User: I'd like to work through a nanobody design against the DUF7344 domain-containing protein from Halobacteriales, one change at a time. Residues are numbered straight along each chain, not by an antibody scheme.
Target sequence: MVDRLFEAMSNTQRRRVLVALLERDSREDVPIPEAVHTGEKTLTGLRREMHHSHLPKLEAMGYVRWDQDSQTVTRGPQFEEIAPLLQLLLTNEDALPDEFP
Starting nanobody: QVQLQESGGGLVQPGGSLRLSCAASGSIDLLLNMGWYRQAPGKQREQVATIYRYSDPEYADSVKGRFTISRDNAKNTVYLQMNSLKPEDTAVYYCNARYSLPGTPSETSWGQGTQVTVSS

The two are predicted to dock like this:
């Protein structure tokens, strides 16, 4: 379980998806990649990474539900497993590198 | 326990402006978002605007370009600047906040509501 939490957190794009879900109501759909696009990558390139790597991984861990038809995510059945870690990090953001999330 | 205090509602003519305020007080470990919802008679409560910690603010389509949400972090206060008001904006406006207290899961609190009436 702990290893799964840190594996989910080991990539910037996955962290941004998880934070976007945390700061919204549990039933809200989050459009991906649009909601987490910061301009460091093209929207097309980010969509490719999300489809091939990040969303499948987060879905397999149970942290997101991915609707490929609508290109949105919602909180998955295991999201409450990682939510306390996300909250701990956000309450201590002064101790984190500026690039966080 | 987080308490939300709304102010700034009132009666205004079409085309006028109002600024709503909502101050959050209490022992807050993490404030995730604050926002405004409204409910007109006979209608469901709807989102008006939400301001987040990391994400860009979100607005209902019906208010985009006319309303602006902002916050003053030093005062834990969120504002809703409402310009070009229309009769269909008449509603009770509710502030809400999503937050966590030390050692607890996140939760949502609501304000009591403030009446906005747009009428000739």
């Amino acid at each position: 379980m702990v290893d799964r939490l840190f594996e989910a957190m080991s990539n910037t794009q996955r962290r941004r998806v998880l934070v976007a879900l945390l700061e919204r109501d549990s039933r809200e759909d989050v459009p991906i990649p649009e909601a987490v696009h910061t301009g460091e990558k093209t929207l097309t390139g980010l969509r490719r990474e999300m489809h091939h790597s990040h969303l499948p991984k987060l879905e397999a861990m149970g942290y997101v539900r991915w609707d490929q038809d609508s290109q949105t995510v919602t909180r998955g059945p295991q999201f409450e497993e990682i939510a306390p870690l996300l909250q701990l990090l956000l309450t201590n953001e002064d101790a984190l590198p500026d690039e966080f999330p | 326990q987080v308490q939300l205090q709304e102010s700034g509602g009132g009666l205004v003519q079409p085309g006028g402006s109002l600024r709503l305020s909502c101050a959050a007080s209490g022992s807050i470990d993490l404030l995730l978002n604050m926002g405004w919802y409204r409910q007109a008679p006979g209608k469901q409560r709807e989102q008006v605007a939400t301001i987040y910690r990391y994400s860009d603010p979100e607005y209902a389509d019906s208010v985009k370009g006319r309303f602006t949400i902002s916050r003053d972090n030093a005062k834990n206060t969120v504002y809703l600047q409402m310009n070009s008001l229309k009769p269909e904006d008449t509603a009770v406006y509710y502030c809400n906040a999503r937050y966590s207290l030390p050692g607890t899961p996140s939760e949502t609190s609501w304000g009591q509501g403030t009446q906005v009436t747009v009428s000739s």
How does the starting design sit on the target?

Model: Everything here, structures and outcomes alike, is computed; no binding has been measured. In the model, the nanobody covers a patch built from target helix residues such as Val19, Leu22, Glu23, Gln87, Leu90 and Glu93, plus nearby loop residues Arg24, Asp25 and Glu28. CDR2 does most of the work. Binder Tyr52 lies against target Glu23 and Arg24, Tyr54 reaches Val19, Leu90 and Pro101, Ser55 hydrogen-bonds to Glu23 and Arg24, and Glu58 forms a salt bridge with Arg24. CDR1 adds Leu30 and Leu32. CDR3 contributes little, and its Arg98 sits near the like-charged target Arg75.

User: The first round changes two residues: Leu30Tyr in CDR1 and Tyr52Leu in CDR2. What happens?

Model: The pair ranks worse than the starting design, which stays the running best. Binder Leu30 packed on target Gln87 and Leu90, while Tyr30 shifts to Thr91. Leu52 still touches Glu23 and Arg24, as Tyr52 did. One possible reason is that leucine lacks the aromatic ring and hydroxyl that suit such polar, charged neighbours, but the two changes can't be separated.

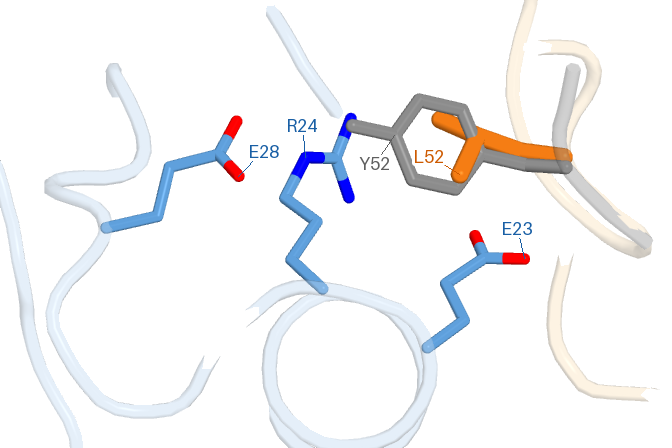
Tyr52Leu in close-up, with the old side chain gray, the new one orange and target residues Glu23, Arg24 and Glu28 blue. Each close-up shows one of several predicted models, with close polar atoms joined by dashes; a bond that most other predictions lack is treated as absent in the text.

User: Next, two CDR3 serines change: Ser100Ile and Ser106Ala. Does that matter?

Model: The predicted effect is positive, and both changes are carried forward. Each serine had only marginal contact with target Gln87. Ile100 now packs on Gln87 and Thr91, and Ala106 hydrogen-bonds to Gln87 through its backbone. A greasy side chain probably buries better here than a small polar one, though the round doesn't show which change matters more.

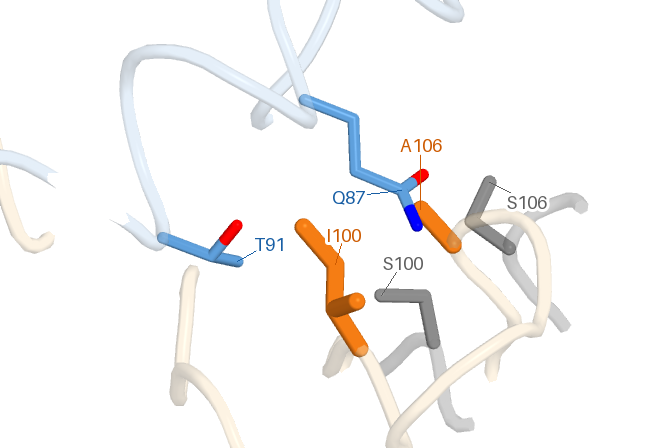
Ser100Ile and Ser106Ala beside target residues Gln87 and Thr91.

User: Now Leu30Val in CDR1 with Arg53Lys in CDR2, both conservative swaps.

Model: The pair is predicted to be neutral, so neither is kept. Val30 packs on target Thr91 where Leu30 packed on Leu90. Lys53 keeps the salt bridge with Glu93 but loses the backbone hydrogen bond to Glu23. Like has replaced like in both places, greasy for greasy and positive for positive, which may be why so little moves.

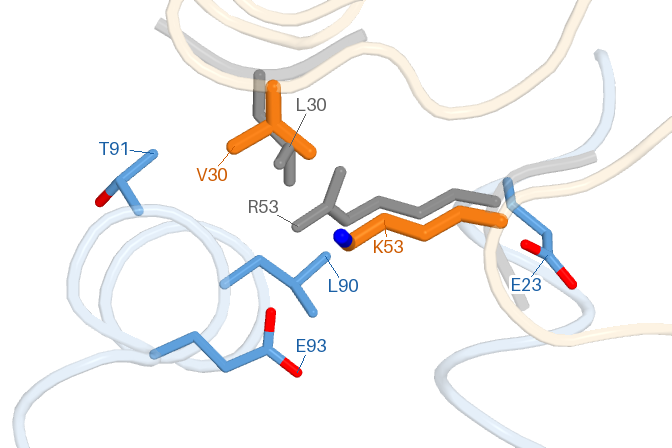
Leu30Val and Arg53Lys near target residues Glu23, Leu90, Thr91 and Glu93.

User: The following round makes four changes: Asn33Lys in CDR1, Tyr52Lys in CDR2, and Pro105Asn and Thr108Ile in CDR3.

Model: Computed binding goes down sharply, and the running best stands. Before, Asn33 hydrogen-bonded to the backbone of target Glu23 and Tyr52 packed on Glu23 and Arg24, while Pro105 and Thr108 made only slight contact. Afterwards the model can't place the nanobody reliably, so there are no new contacts to interpret. Lys52 would bring a positive charge towards Arg24, a plausible problem, but four changes at once leave the blame unassigned.

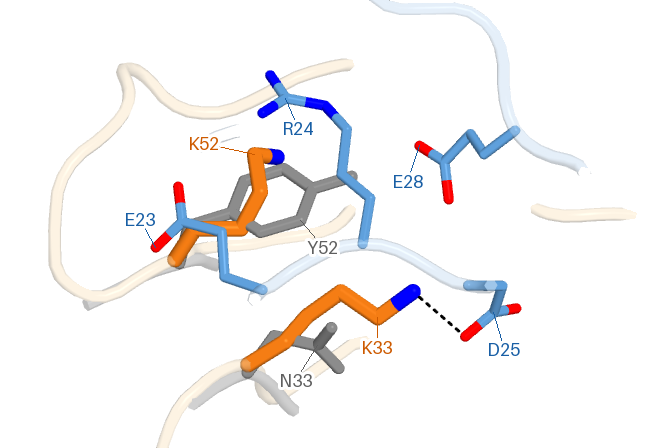
Asn33Lys and Tyr52Lys near target residues Glu23, Arg24, Asp25 and Glu28.

User: Leu30Val and Arg53Lys return, this time with Tyr99Ala and Thr104Arg in CDR3. What now?

Model: This set comes out ahead in the prediction, and all four changes are carried forward. Val30 touches target Leu90 and Thr91, and Lys53 keeps the backbone hydrogen bond to Glu23 but gives up the salt bridge with Glu93. Residue 99 has no steady target contact either way, and Arg104 holds Gln87 more loosely than Thr104 did. Since the first two changes were neutral by themselves against this same design, the gain seems to need Tyr99Ala, Thr104Arg or both. The contacts don't show how.

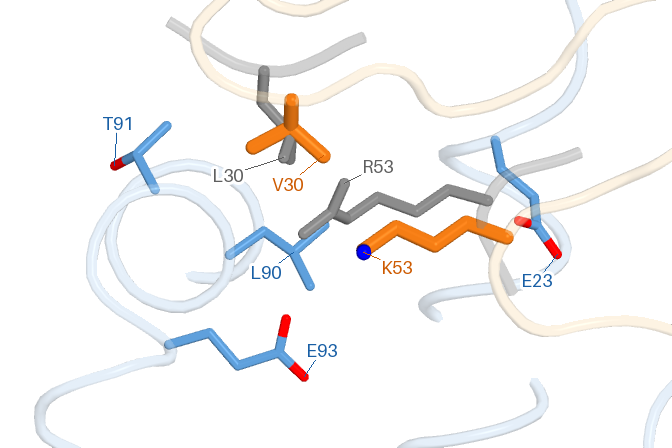
Leu30Val and Arg53Lys near target residues Glu23, Leu90, Thr91 and Glu93.

User: Then Tyr54Trp in CDR2 and Thr108Gly in CDR3.

Model: Together they rank worse, and neither is kept. Trp54 still packs on target Val19, Glu23, Leu90 and Pro101, but the hydrogen bond that Tyr54 made to Glu93 is gone. Gly108, with no side chain, can't replace Thr108's hydrogen bond to Asp25. Lost polar contacts at both sites fit the result, without showing which counts for more.

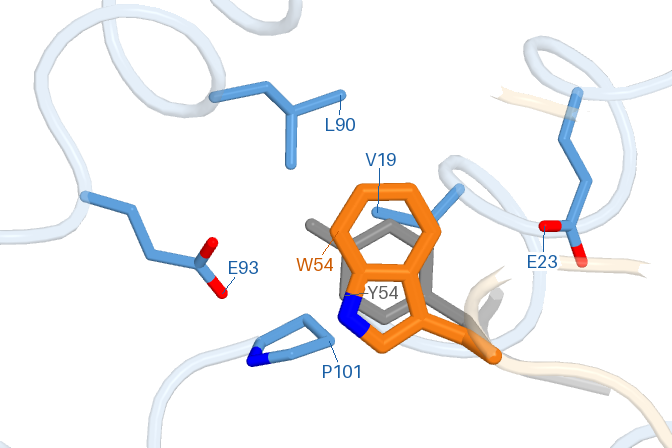
Tyr54Trp among target residues Val19, Glu23, Leu90, Glu93 and Pro101.

User: Two glycines next: Asn33Gly in CDR1 and Asp56Gly in CDR2.

Model: The pair is predicted to be beneficial and becomes part of the running best. That comes despite losing Asn33's hydrogen bond to the backbone of target Glu23. Asp56 had no steady contact, whereas Gly56 forms a backbone-to-backbone hydrogen bond with Ala35. Nearby, Tyr37 now hydrogen-bonds to Glu28, and Glu58 packs on Pro31. Perhaps the smaller residues let the loops settle closer, but the two changes were made together.

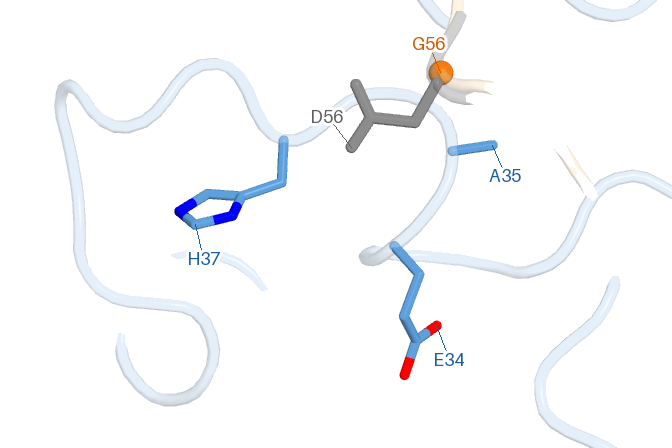
Asp56Gly near target residues Glu34, Ala35 and His37.

User: What about Leu32Pro in CDR1 with Gly56Trp in CDR2?

Model: This one falls far behind in the prediction, so Leu32 and Gly56 stay. On paper Trp56 gains contact, packing on target Ala35 and His37 and hydrogen-bonding to the backbone of His37. Pro32 still touches Glu23. Meanwhile Tyr37 loses its bond to Glu28 and Tyr54 its packing on Glu93. The contacts alone don't account for so large a drop; proline's rigidity in CDR1 may contribute.

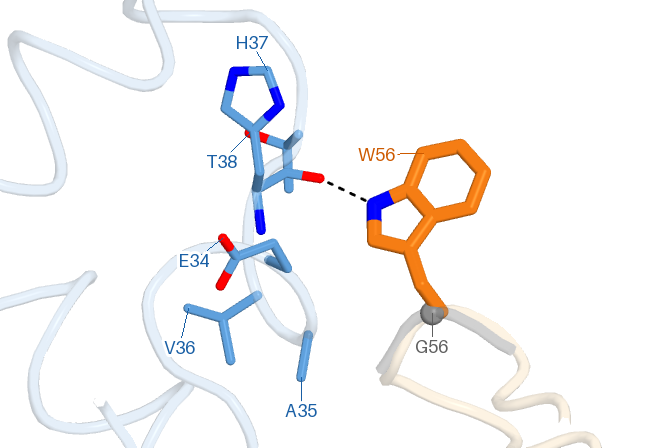
Gly56Trp near target residues Glu34, Ala35, Val36, His37 and Thr38.

User: The next round has four changes: Gly33Asn, Lys53Arg, Ile100Leu and Ala106Ser. Three of them put back starting residues.

Model: Computed binding goes down, and none is carried forward. Asn33 recovers its hydrogen bond to the backbone of target Glu23, and Arg53 its salt bridge with Glu93. In CDR3, though, Leu100 keeps only Gln87 where Ile100 also packed on Leu90 and Thr91, and Ser106 loses the backbone hydrogen bond to Gln87. The weaker CDR3 packing is a reasonable suspect, not a proven one.

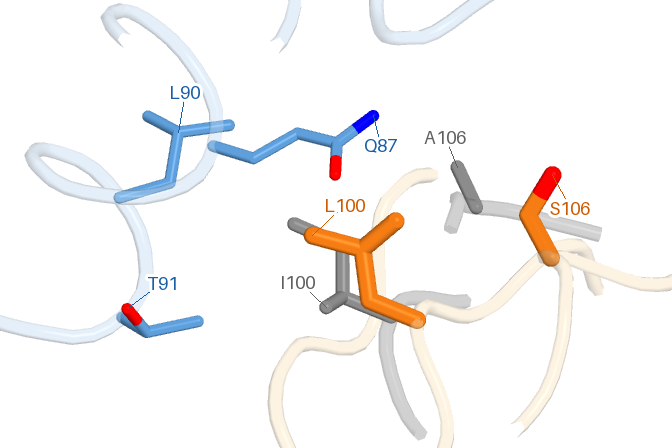
Ile100Leu and Ala106Ser near target residues Gln87, Leu90 and Thr91.

User: Now a single change, Leu32Tyr in CDR1.

Model: It is predicted to be strongly deleterious, and because it stands alone, the effect belongs to this change. Tyr32 actually touches more of the target than Leu32 did: Leu22 and Leu90 as well as Glu23. But Arg98 loses its hydrogen bond to the backbone of Leu22 and its packing on Glu23, and Tyr37 loses Glu28. The likely reading is that the larger side chain disturbs its neighbours.

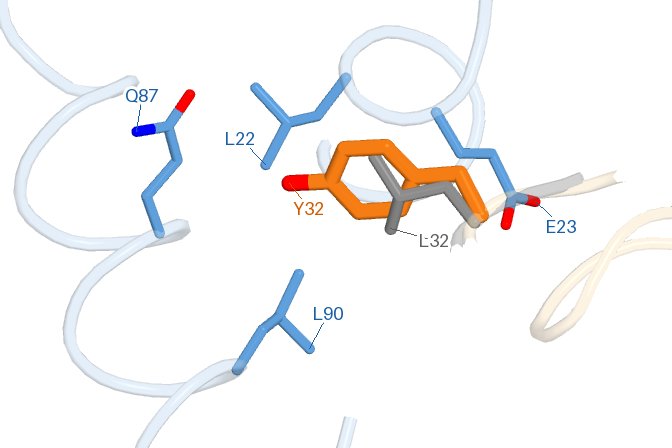
Leu32Tyr near target residues Leu22, Glu23, Gln87 and Leu90.

User: Four together: Asp29Gln in CDR1, Tyr52Leu in CDR2, and Arg98Gln and Arg104Ala in CDR3.

Model: The predicted effect is negative, and large; the running best is unchanged. Gln29 gains packing on target Thr91, Leu52 still lies on Glu23 and Arg24, and Ala104 keeps its backbone hydrogen bond to Gln87. Gln98 even keeps Arg98's hydrogen bonds to the backbones of Leu22 and Arg24. What it lacks is the positive charge, which may matter near acidic Glu23 and Asp25. CDR2 also loosens, with Ser55 and Gly56 losing Ala35. No single change can be held responsible.

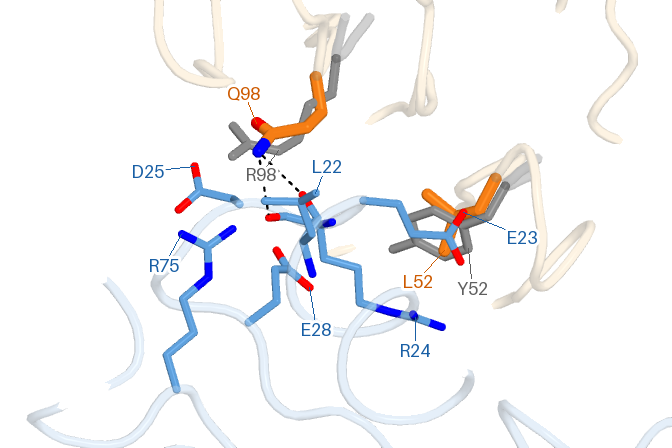
Tyr52Leu and Arg98Gln near target residues Leu22, Glu23, Arg24, Asp25, Glu28 and Arg75.

User: Another single change: Pro57Ile, in CDR2.

Model: It ranks better, and Ile57 is carried forward. The contacts don't explain why: neither Pro57 nor Ile57 steadily touches the target, and Gly56 even loses its backbone bond to Ala35. An effect on the loop's own shape is possible, but that is a guess.

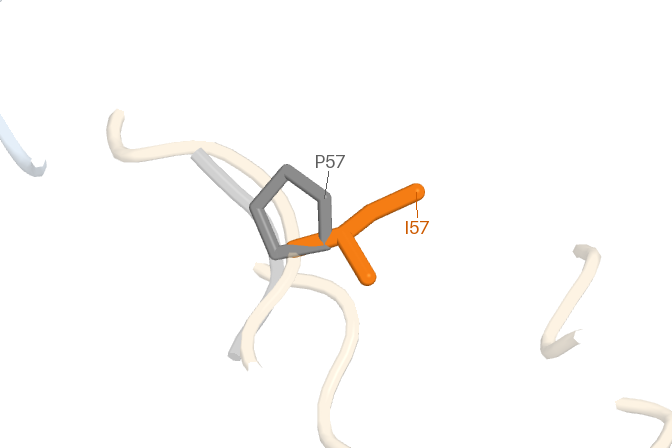
Pro57Ile in CDR2, with no target residue close enough to be drawn.

User: Arg98Phe and Ile100Tyr, both in CDR3?

Model: They come out behind, so Arg98 and Ile100 remain. Phe98 still packs on target Glu23 and Arg24, but it can't form Arg98's salt bridge with Asp25 or its hydrogen bonds to the backbones of Leu22 and Arg24. Tyr100 packs on Leu22 and Gln87, giving up Leu90 and Thr91. Losing the charge at 98 is a sensible explanation, though position 100 changed too.

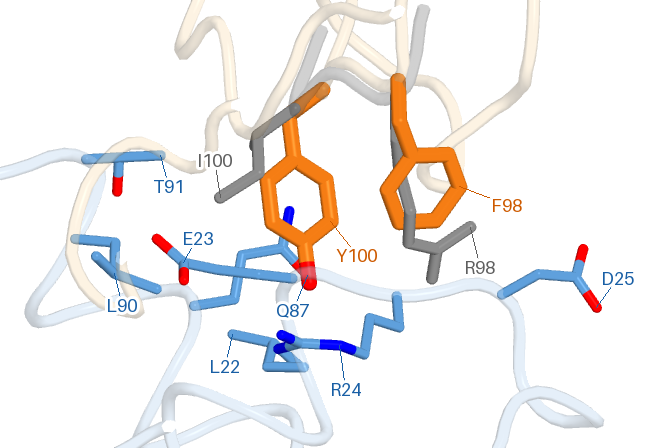
Arg98Phe and Ile100Tyr near target residues Leu22, Glu23, Arg24, Asp25, Gln87, Leu90 and Thr91.

User: Ser55Gln and Glu58Asp, both in CDR2?

Model: Computed binding drops a long way, and both are left out. Ser55 packed on target Ala20 and Ala35 and hydrogen-bonded to Glu23 and Arg24. Gln55 keeps only Ala20 and turns to the backbone of Arg16. Asp58 holds the salt bridge with Arg24 but loses Pro31, perhaps because its side chain is shorter. The larger loss of contact is at 55, though the pair was tested only together.

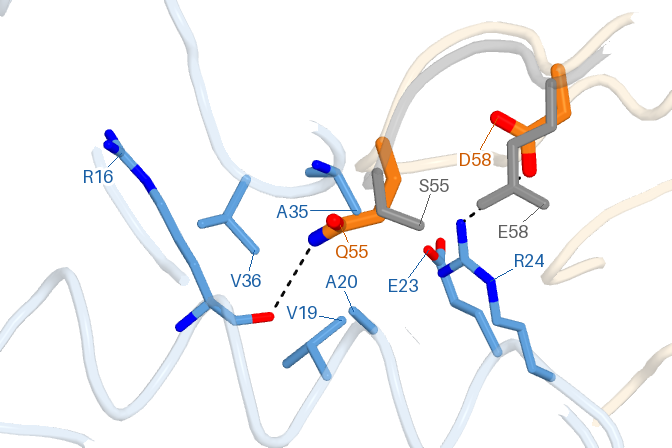
Ser55Gln and Glu58Asp near target residues Arg16, Val19, Ala20, Glu23, Arg24, Ala35 and Val36.

User: Four scattered changes: Asp29Leu, Tyr54Thr, Ala99Met and Thr108Asp.

Model: The prediction barely distinguishes this set from the running best, so none is adopted. That is surprising, because Thr54 loses Tyr54's packing on target Val19, Leu90 and Glu93, keeping Pro101 and hydrogen bonds to Glu23. Asp108 also puts a negative charge near Asp25. On the other side, Leu29 packs on Thr91 and Lys53 regains its salt bridge with Glu93. Gains and losses may cancel, but the contacts can't settle it.

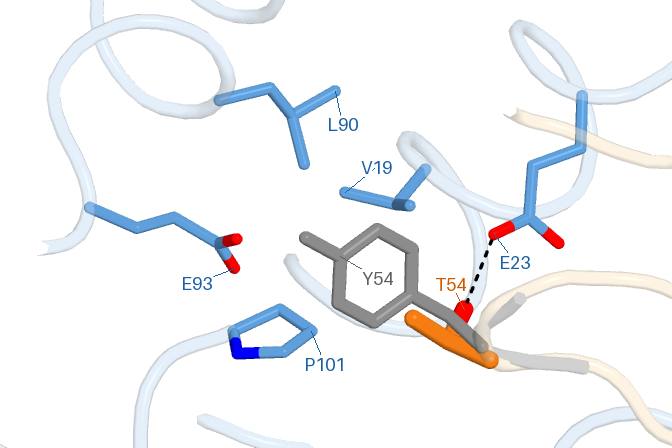
Tyr54Thr among target residues Val19, Glu23, Leu90, Glu93 and Pro101.

User: And Arg104Gly, alone in CDR3?

Model: It makes no clear difference in the prediction, and Arg104 stays. Arg104 met target Gln87 through its backbone, and Gly104 keeps only a faint contact there. With no side-chain contact to lose, a neutral result is understandable.

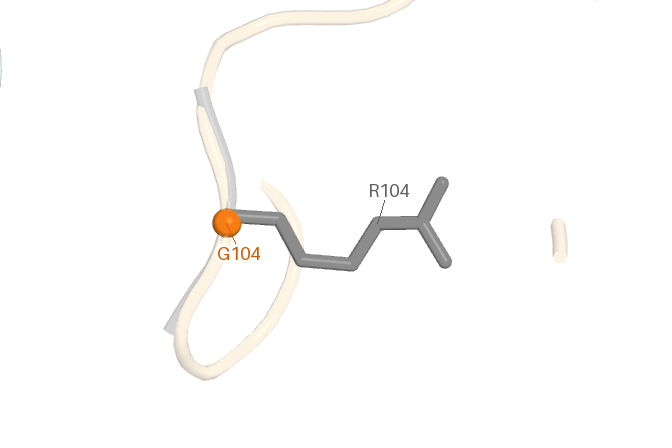
Arg104Gly in CDR3, with no target residue close enough to be drawn.

User: So which design ends up on top?

Model: The one reached with Pro57Ile, which is predicted to be far better than the start. It carries Leu30Val, Asn33Gly, Arg53Lys, Asp56Gly, Pro57Ile, Tyr99Ala, Ser100Ile, Thr104Arg and Ser106Ala.
Final design: QVQLQESGGGLVQPGGSLRLSCAASGSIDVLLGMGWYRQAPGKQREQVATIYKYSGIEYADSVKGRFTISRDNAKNTVYLQMNSLKPEDTAVYYCNARAILPGRPAETSWGQGTQVTVSS

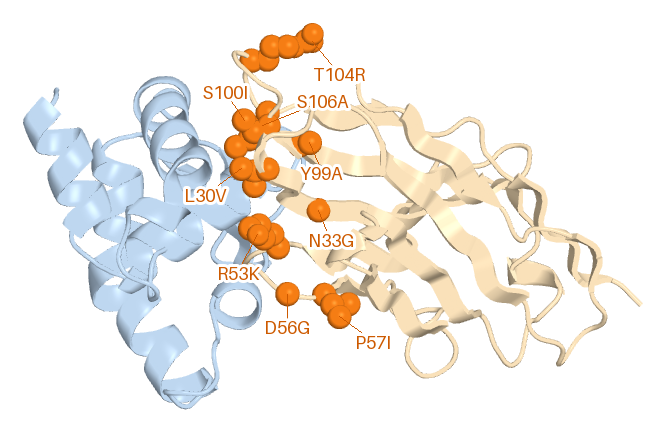
The whole final complex, with the target pale blue, the binder pale orange and the side chains that differ from the start shown as orange spheres.

User: What does this target want from a binder?

Model: The clearest lesson is at position 32, where the predictions favor leucine: tyrosine alone is heavily penalised, and proline fails in a pair. For the acidic stretch around target Glu23 and Asp25, they favor arginine at 98, since both glutamine and phenylalanine sit in losing sets. Tyrosine at 52 looks preferable to leucine or lysine, again judged only from combinations. Small Ser55 and the longer acid Glu58, facing Arg24, look worth keeping as a pair.

Against Gln87, Leu90 and Thr91, a compact greasy residue suits position 100, with isoleucine favored over serine, leucine or tyrosine in the sets tried, and alanine at 106 accompanies it. Glycines at 33 and 56 are favored together, and Ile57 helps for reasons the contacts don't reveal. Some positions look tolerant: valine or leucine at 30, lysine or arginine at 53, and glycine at 104. Tyr54 makes many contacts, yet a set containing threonine there was neutral, so its importance stays open.

What to avoid, then, is bulk at 32, loss of the positive charge at 98, and counting contacts as if each were a gain. Tyr32 and Trp56 both added contacts in designs that ranked far worse, and the salt bridge from position 53 to Glu93 reappeared in several losing rounds.